# Mutating a minibinder against a GAF domain-containing protein

The target was a GAF domain-containing protein from Methylobacteriaceae.

Target sequence: MTLFDQIMRRGMPQAASPSEQDPVWSWTEEEILAHYTQGQCHVFAVALSRLTGLPLAALWNPFEWHVQPDEDGHGGVPEIVHVYVTTPAGTVVDVRGERTLEELRRSEAGPDWQVCPFGPLTDERLYGLVHVSGNLRPYDEADIADALEVIRRTPHLAEAAARYGEVAEPGASAPRI

Starting binder: MLSEEEKEKIREDHKGFIEKYNFDEEEAQKIVDAIAAVYEGEENGKENYMEVLLDLVMKKLKQ

In silico complex, binder last:
Amino acid sequence: MTLFDQIMRRGMPQAASPSEQDPVWSWTEEEILAHYTQGQCHVFAVALSRLTGLPLAALWNPFEWHVQPDEDGHGGVPEIVHVYVTTPAGTVVDVRGERTLEELRRSEAGPDWQVCPFGPLTDERLYGLVHVSGNLRPYDEADIADALEVIRRTPHLAEAAARYGEVAEPGASAPRI
Amino acid sequence: MLSEEEKEKIREDHKGFIEKYNFDEEEAQKIVDAIAAVYEGEENGKENYMEVLLDLVMKKLKQ
Repeated sequence: MTLFDQIMRRGMPQAASPSEQDPVWSWTEEEILAHYTQGQCHVFAVALSRLTGLPLAALWNPFEWHVQPDEDGHGGVPEIVHVYVTTPAGTVVDVRGERTLEELRRSEAGPDWQVCPFGPLTDERLYGLVHVSGNLRPYDEADIADALEVIRRTPHLAEAAARYGEVAEPGASAPRI
Repeated sequence: MLSEEEKEKIREDHKGFIEKYNFDEEEAQKIVDAIAAVYEGEENGKENYMEVLLDLVMKKLKQ
């Protein structure tokens, strides 16, 4: 019996599987990356933003949406492709670490390089964006807490967060009056 | 420039969304005007519409 056959036999919801009961921060690095790049990127970004004080931003595609309402009564707000934080140096950070915006666009946009940044956003405004978009999953404080613990327990993420936390504190790399 | 009749059509087309969030007449007019600006090709019209919409929905979520 293949692993695929085992998964298909478990297609019905069951009592929590071992992976569903395990805290996200105990998962493998590959599973954590998949989780925070394939549907939960906004949760990770919010956690990182709260830890560092860095503003949120989102990638969206203004060229393939219209202001026409959809059948569910959404007022033509576009689908959000990715959510991340921005640094004072103009770089961007998500679960994969710090990159240029161009590098992020390439990783998230595939052949459609016409995605655009929208921001800066507070976490309150990002939560509002979740409510108006058709494609960002609702999240709660437990989801944020899991992402915070992943950051704390992953050495390169913890180092990145510490670097930006210094920027948010007086006297760090950020300009002060 | 869109006529008042064209703006009335925008409002009617978005009636479901307006009712979903219980926007009042002033709020609905802001939405209609922002959408009209997108149709009129104003620079950054779509981004402005997103900002207007977020501001209004955020206000409702805090009630």

Nothing was measured: every structure and every effect on binding was predicted by a model.

## 1. H14V/Y39L/L53V/K62E

H14V/Y39L/L53V/K62E yielded a binder predicted to grip the target far less firmly than the starting template. H14 had hydrogen-bonded to the target's V67 backbone and Y39 to its Q68, bonds that aliphatic side chains cannot make. L53V shortened a contact with target V77, and K62E reversed a charge paired with target E124. No reliable pose emerged.

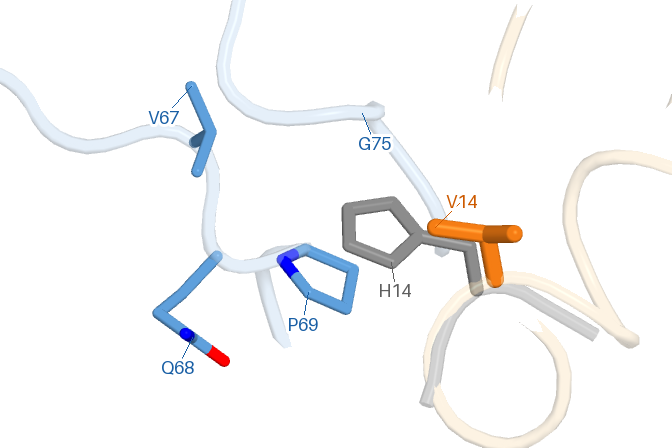
H14V overlaid on the template pose near target V67 and P69, with the old side chain gray, the new one orange and target residues blue. Each close-up shows one of several predicted models, with close polar atoms joined by dashes; the discussion ignores those that don't recur across predictions.

## 2. F17Y/E51Y

F17Y/E51Y seemed to diminish predicted affinity sharply. F17 had rested on target G73 and G75, possibly leaving little room for a hydroxyl. E51 had packed against target F118 and paired with its R125, a salt bridge that tyrosine cannot supply.

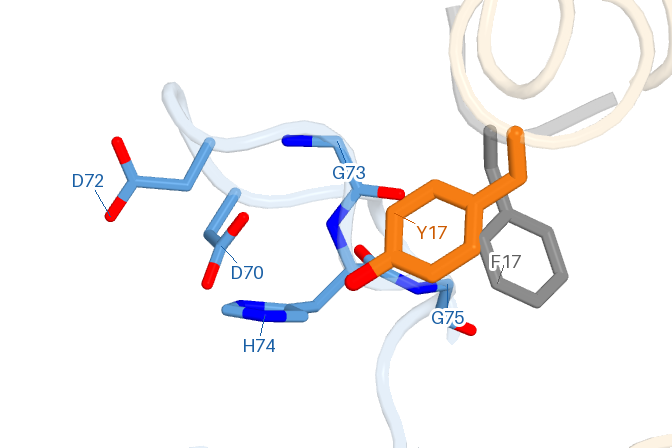
F17Y overlaid on the template pose near target G73, H74 and G75.

## 3. I35R/A37K/K46F/L53V

Had I35R/A37K/K46F/L53V been adopted, the target would have been held more weakly, by prediction. K46 had hydrogen-bonded to the target backbone at P62 and W65, which a phenyl ring cannot do. I35 and L53 had touched target V67 and V77 respectively, while A37 had no steady partner. The new contacts were uncertain.

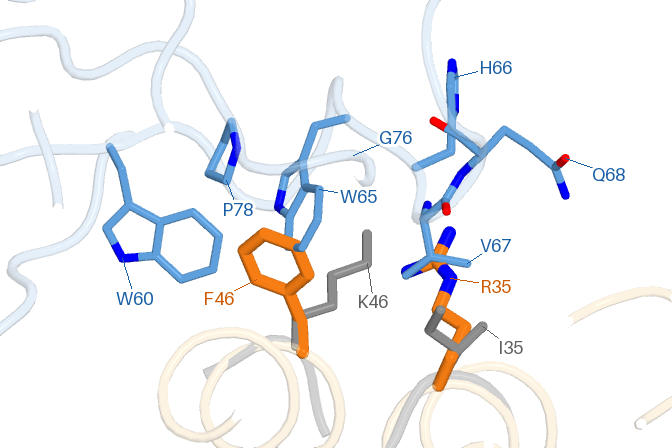
K46F/I35R on the template pose, with target W60, W65 and V67.

## 4. Y21S/E47W/M50V/M58N

Y21S/E47W/M50V/M58N gave a much looser modelled grip than the template. M50, on helix 3, had reached among target W60, P78 and F118, and valine was probably too short for that. The other mutations altered side chains meeting the target's H131 backbone, F118 and E124, so the blame could not be assigned.

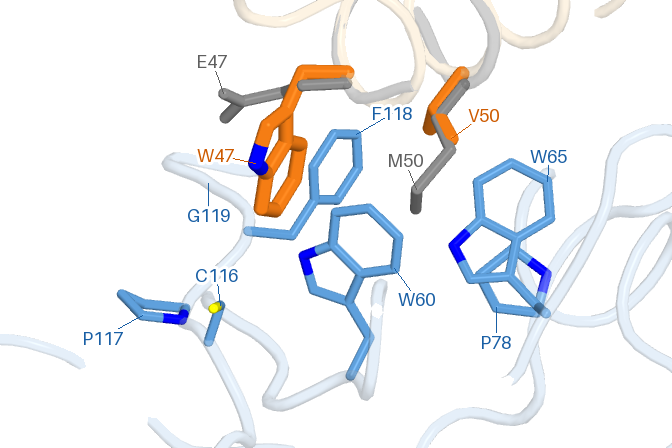
M50V/E47W on the template pose, with target W60, P78 and F118.

## 5. K46F/E47Q/E51D/L53V

K46F/E47Q/E51D/L53V appeared to cut computed affinity severely. K46F and L53V again removed a hydrogen-bond donor and trimmed hydrophobic packing. E51D kept the charge, but the shorter aspartate may have struggled to reach both F118 and R125 on the target.

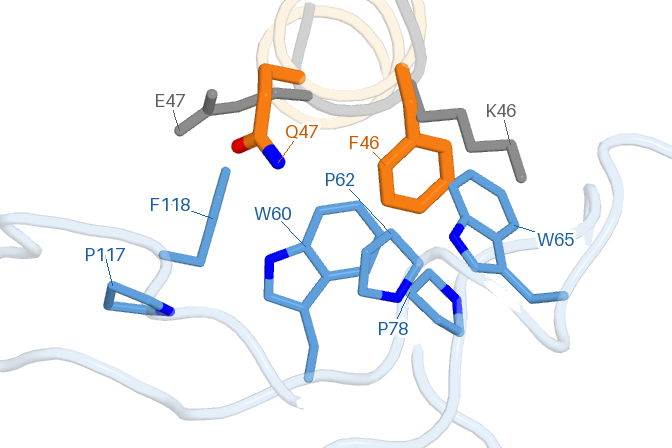
K46F/E47Q on the template pose, beside target P62, W65 and F118.

## 6. F17T/M50R

With F17T/M50R adopted, the predicted hold would have been far weaker. Arginine brought a charge to the target's hydrophobic W60, P78 and F118 patch, where shedding water would probably be costly. Threonine also removed the ring lying against target G73 and G75.

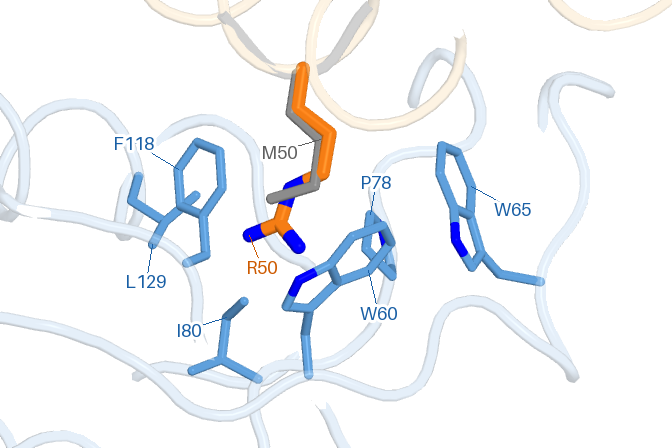
M50R on the template pose, among target W60, P78 and F118.

## 7. H14Y/I35R/A36V/M58E

H14Y/I35R/A36V/M58E yielded a binder expected to grip about as firmly as the template, which was retained. The pose shifted: binder V38 left target V67 for F63, and R35 packed against target W65 and hydrogen-bonded to its P62 backbone. Y14 lay on target W65 and G76, E58 formed a salt bridge with target R125, and V36 made no steady contact. These gains may have offset the lost packing and backbone bonds.

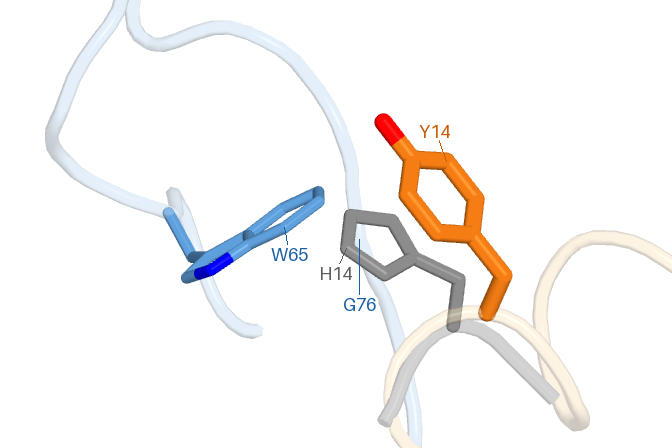
H14Y near target W65 and G76, with the old binder laid onto the new pose.

## 8. K46A/L54E/D55S/M58R

K46A/L54E/D55S/M58R seemed to lower modelled affinity greatly. L54 had nestled among target F118, R125, G128 and L129, probably a poor place to bury a carboxylate. D55S removed a salt bridge to target R125, M58R put a like charge nearby, and K46A stripped the side chain that had reached target P62 and W65.

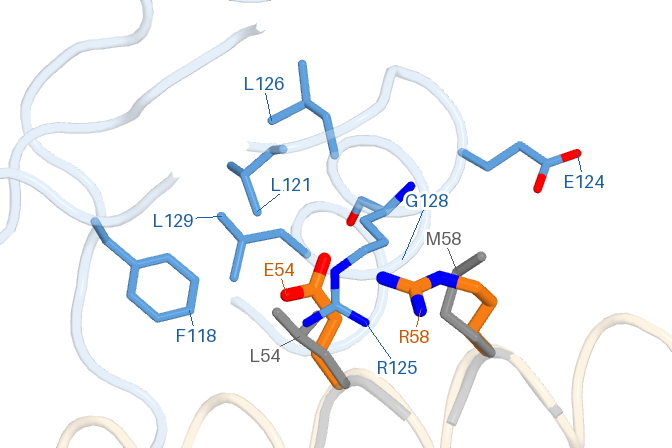
L54E/M58R on the template pose, with target F118, R125 and L129.

## 9. K46L/M50F/E51Y/V57L

Had K46L/M50F/E51Y/V57L been adopted, the computed hold would have been much weaker. The added hydrophobic bulk came at the expense of K46's hydrogen bonds and E51's salt bridge. A rigid F50 near target W60, or a larger L57 against target V132, may also have fitted badly.

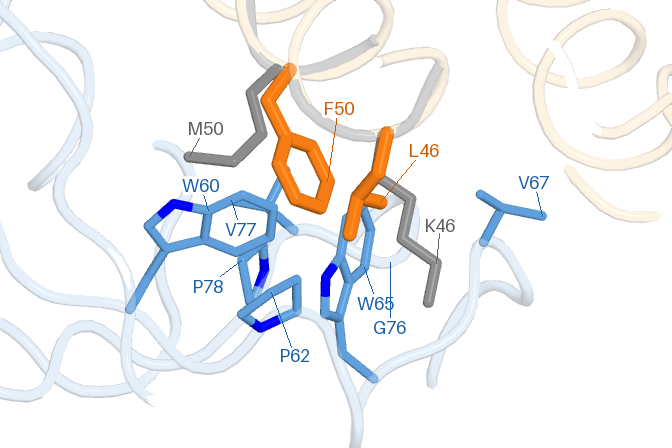
M50F/K46L on the template pose, near target W60, W65 and P78.

## 10. I35R/E47Q

I35R/E47Q produced a binder predicted to grip far more firmly, and it became the template. Where I35 had touched target V67, R35 hydrogen-bonded to the target's P62 backbone, a natural job for a long, flexible donor. The binder shifted, giving up contacts with target V67 and bringing its own V38, Y39 and K46 onto target F63. Q47 kept the packing against target F118 without the negative charge.

Mutant 7 shared I35R and a similar shift, suggesting that arginine encouraged the move. Neither mutation was tested alone, however, so the gain belonged to the pair.

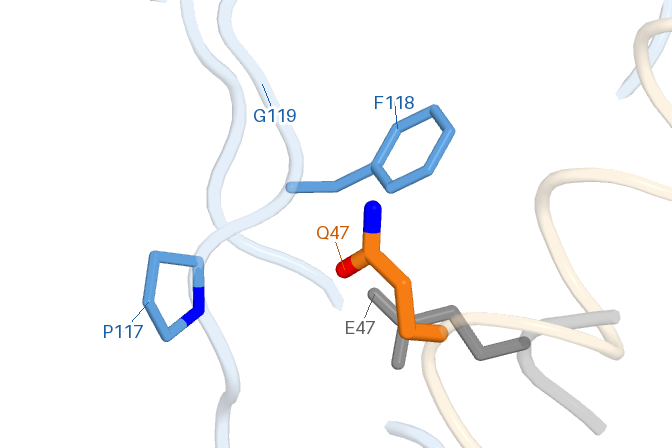
E47Q beside target P117, F118 and G119.

## 11. H14E/Y49I/M50H/E51Q

H14E/Y49I/M50H/E51Q appeared to reduce predicted affinity steeply from the new template. H14 had been bonded to the target's G76 backbone, while Y49 and M50 both lay against its W60 and P78. A more polar residue at 50 probably suited that patch poorly, and E51Q neutralized a partner of target R125. The mutant could not be placed reliably.

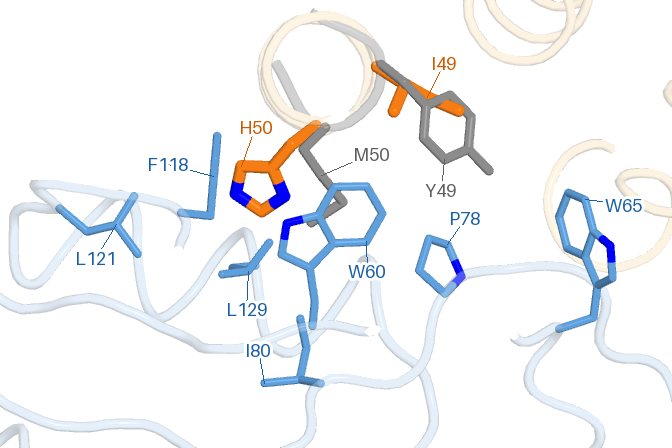
M50H/Y49I on the template pose, among target W60, P78 and F118.

## 12. H14Q/Y39W/M50I/E51L

Adopting H14Q/Y39W/M50I/E51L would have greatly weakened the modelled hold. Isoleucine kept position 50 hydrophobic but was branched and shorter, and leucine at 51 could not pair with target R125. H14's contact with target W65 and Y39's with target F63 may also have suffered.

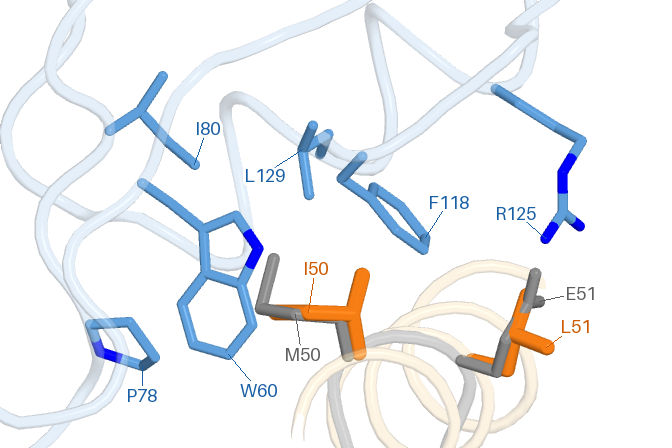
M50I/E51L on the template pose, with target W60, F118 and R125.

## 13. D13S/E51Q

D13S/E51Q gave a binder with a far looser computed grip. D13 had only grazed target W65, G75 and G76, so the loss of E51's salt bridge to target R125 was the likelier cause. Glutamine is close to glutamate in shape, which pointed to charge, although D13S could not be excluded.

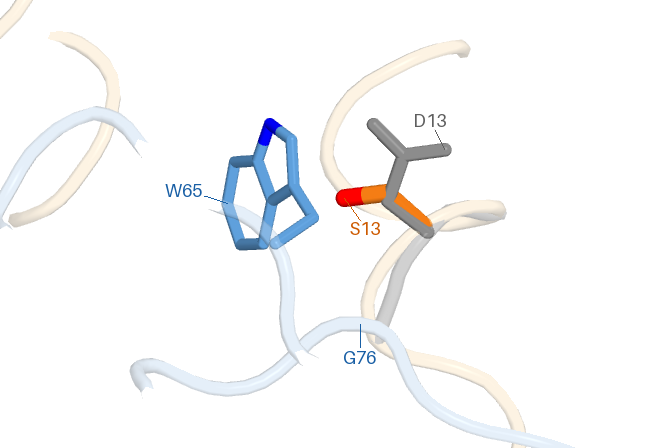
D13S on the template pose, near target W65 and G76.

## 14. Y21R/Y39R/L54K/D55E

Y21R/Y39R/L54K/D55E seemed to diminish expected affinity drastically. L54K put a positive charge into a packed site beside target R125, the salt-bridge partner of binder D55. The arginines replaced tyrosines that had met the target's H131 backbone and F63 ring. As in mutant 8, burying a charge at 54 was a plausible penalty.

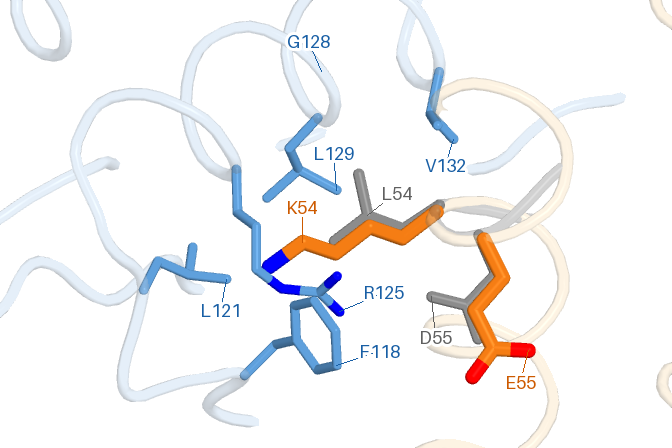
L54K/D55E on the template pose, with target F118, R125 and V132.

## 15. Y49R/L61H

Had Y49R/L61H been adopted, the target would have been held far more weakly in the model. Y49 had lain against target W60 and P78, and L61 against target H131. Both replacements were more polar and may have packed less well, but no dependable pose confirmed this.

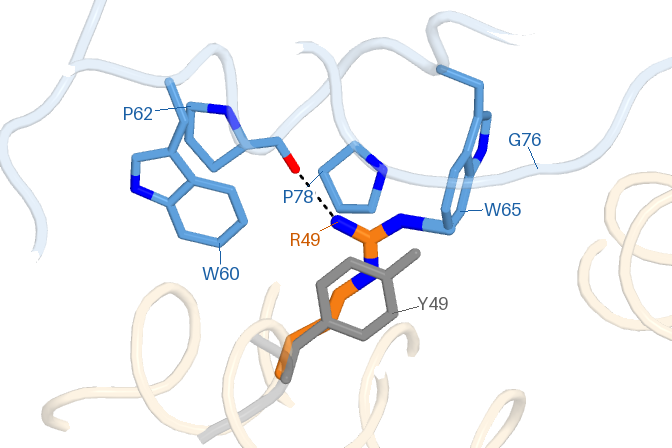
Y49R near target W60, W65 and P78.

## 16. D13E/D24T/N44G/Y49L

D13E/D24T/N44G/Y49L yielded a binder predicted to grip more firmly, and all four mutations joined the template. The longer E13 reached target V67, and L49 lay against target W60 and W65, where tyrosine had met W60 and P78. Leucine plausibly fitted those two indole rings well.

Binder loop residues T24 and G44 made no steady target contact, though they may have affected the fold. The gain came despite R35 losing its bond to target P62 and K46 its packing against target W60, and no single mutation could be credited.

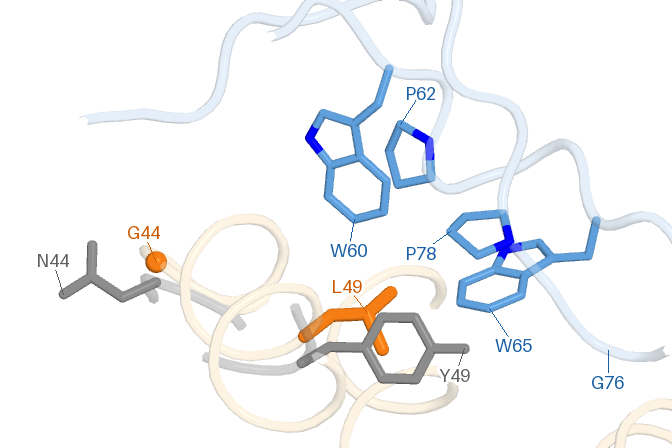
Y49L/N44G with target W60, P62 and W65.

## 17. E13Q/F17N/K20Y/L53A

E13Q/F17N/K20Y/L53A appeared to erode computed affinity badly. In the template, E13 had touched target V67, F17 had brushed its G75 and S133, and K20 had packed against and hydrogen-bonded to its H74. The pose shifted, and none of these helix 1 replacements held a steady contact. A53 only skimmed target P78, where leucine had packed, and new contacts elsewhere apparently did not compensate.

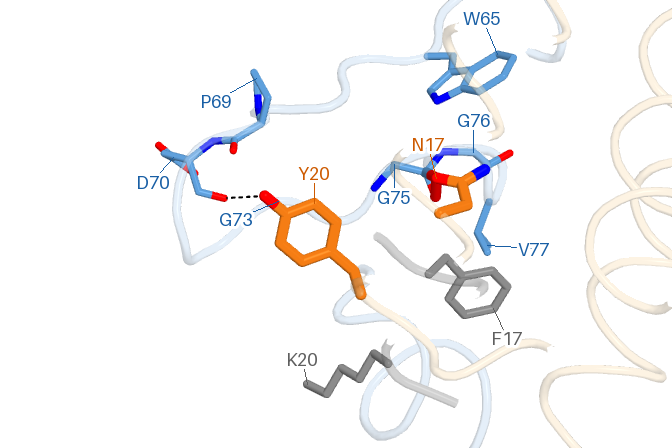
F17N/K20Y with target G73, G75 and G76.

## 18. F17Y/Q47H/L53F/L54V

With F17Y/Q47H/L53F/L54V adopted, the expected hold would have been much weaker. F53 may have crowded target P78, while V54 may have fallen short of target F118 and L129. With positions 17 and 47 also changed and the pose unresolved, this remained conjecture.

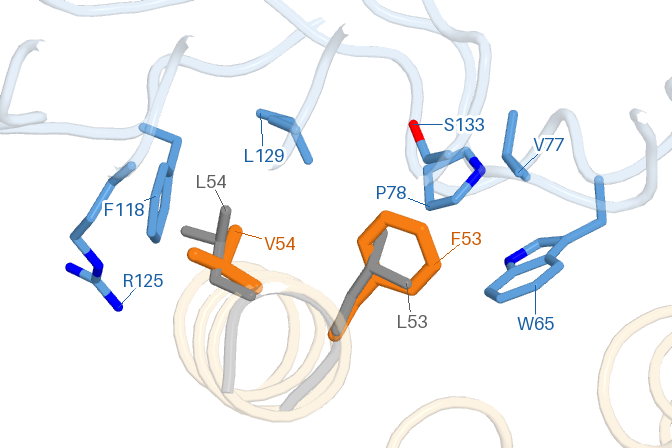
L54V/L53F near target P78, F118 and L129.

## 19. K20L/Q47T

K20L/Q47T produced a far looser predicted grip than the template. Leucine could not reproduce K20's hydrogen bond to target H74, and the short, branched threonine may have missed target F118. Either loss could have mattered.

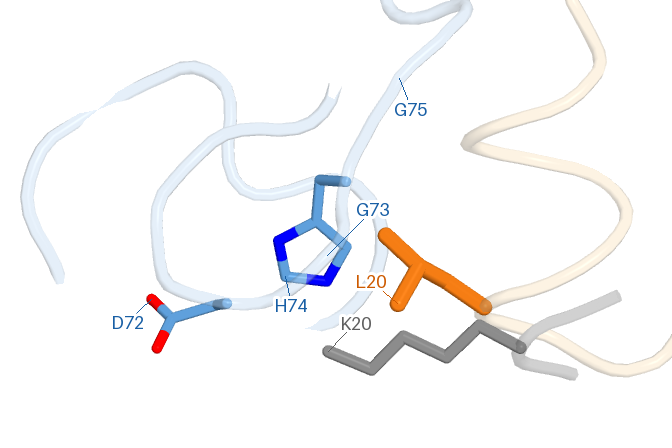
K20L on the template pose, beside target G73, H74 and G75.

## The final design and what the target wants

The best design was mutant 16, carrying D13E/D24T/I35R/N44G/E47Q/Y49L, and it was predicted to bind far better than the start, with a confidently modelled interface.

Final binder: MLSEEEKEKIREEHKGFIEKYNFTEEEAQKIVDARAAVYEGEEGGKQNLMEVLLDLVMKKLKQ

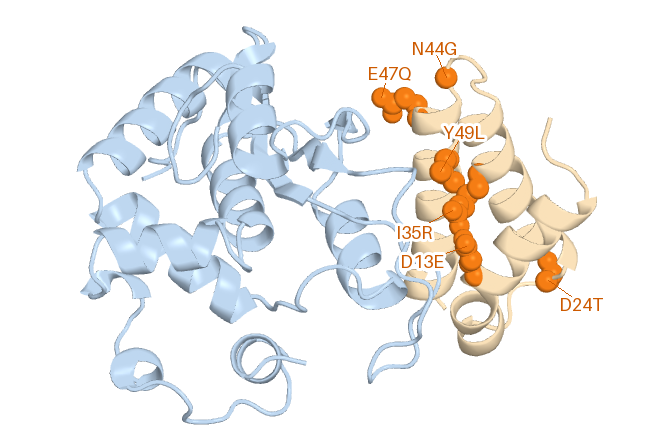
The final complex, with the target pale blue, the binder pale orange and side chains that differ from the start as orange spheres.

The predictions favored a hydrophobic face on helix 3: L49 against target W60 and W65, M50 and L54 against its F118 and L129, and L53 against its P78, with binder V57, M58 and L61 continuing along the target helix. Beside that face, they favored Q47 on target F118 and E51 paired with target R125.

Against the target loops, the preferred helix 2 placed R35 on target W65 and the nonpolar surfaces of V38 and Y39 on target F63. Helix 1 supplied hydrogen bonds, from H14 and Y21 to the target backbone at G76 and V132, and from K20 to target H74.

The predictions argued against putting a charge at binder position 50 or 54, reshaping M50, L53 or L54, shortening or neutralizing E51, and replacing K20 or K46. Every mutant that did so fared worse, though always in company with other mutations. Hydrophobic side chains of the right shape, bordered by polar ones long enough to reach their partners, seemed to suit this target best.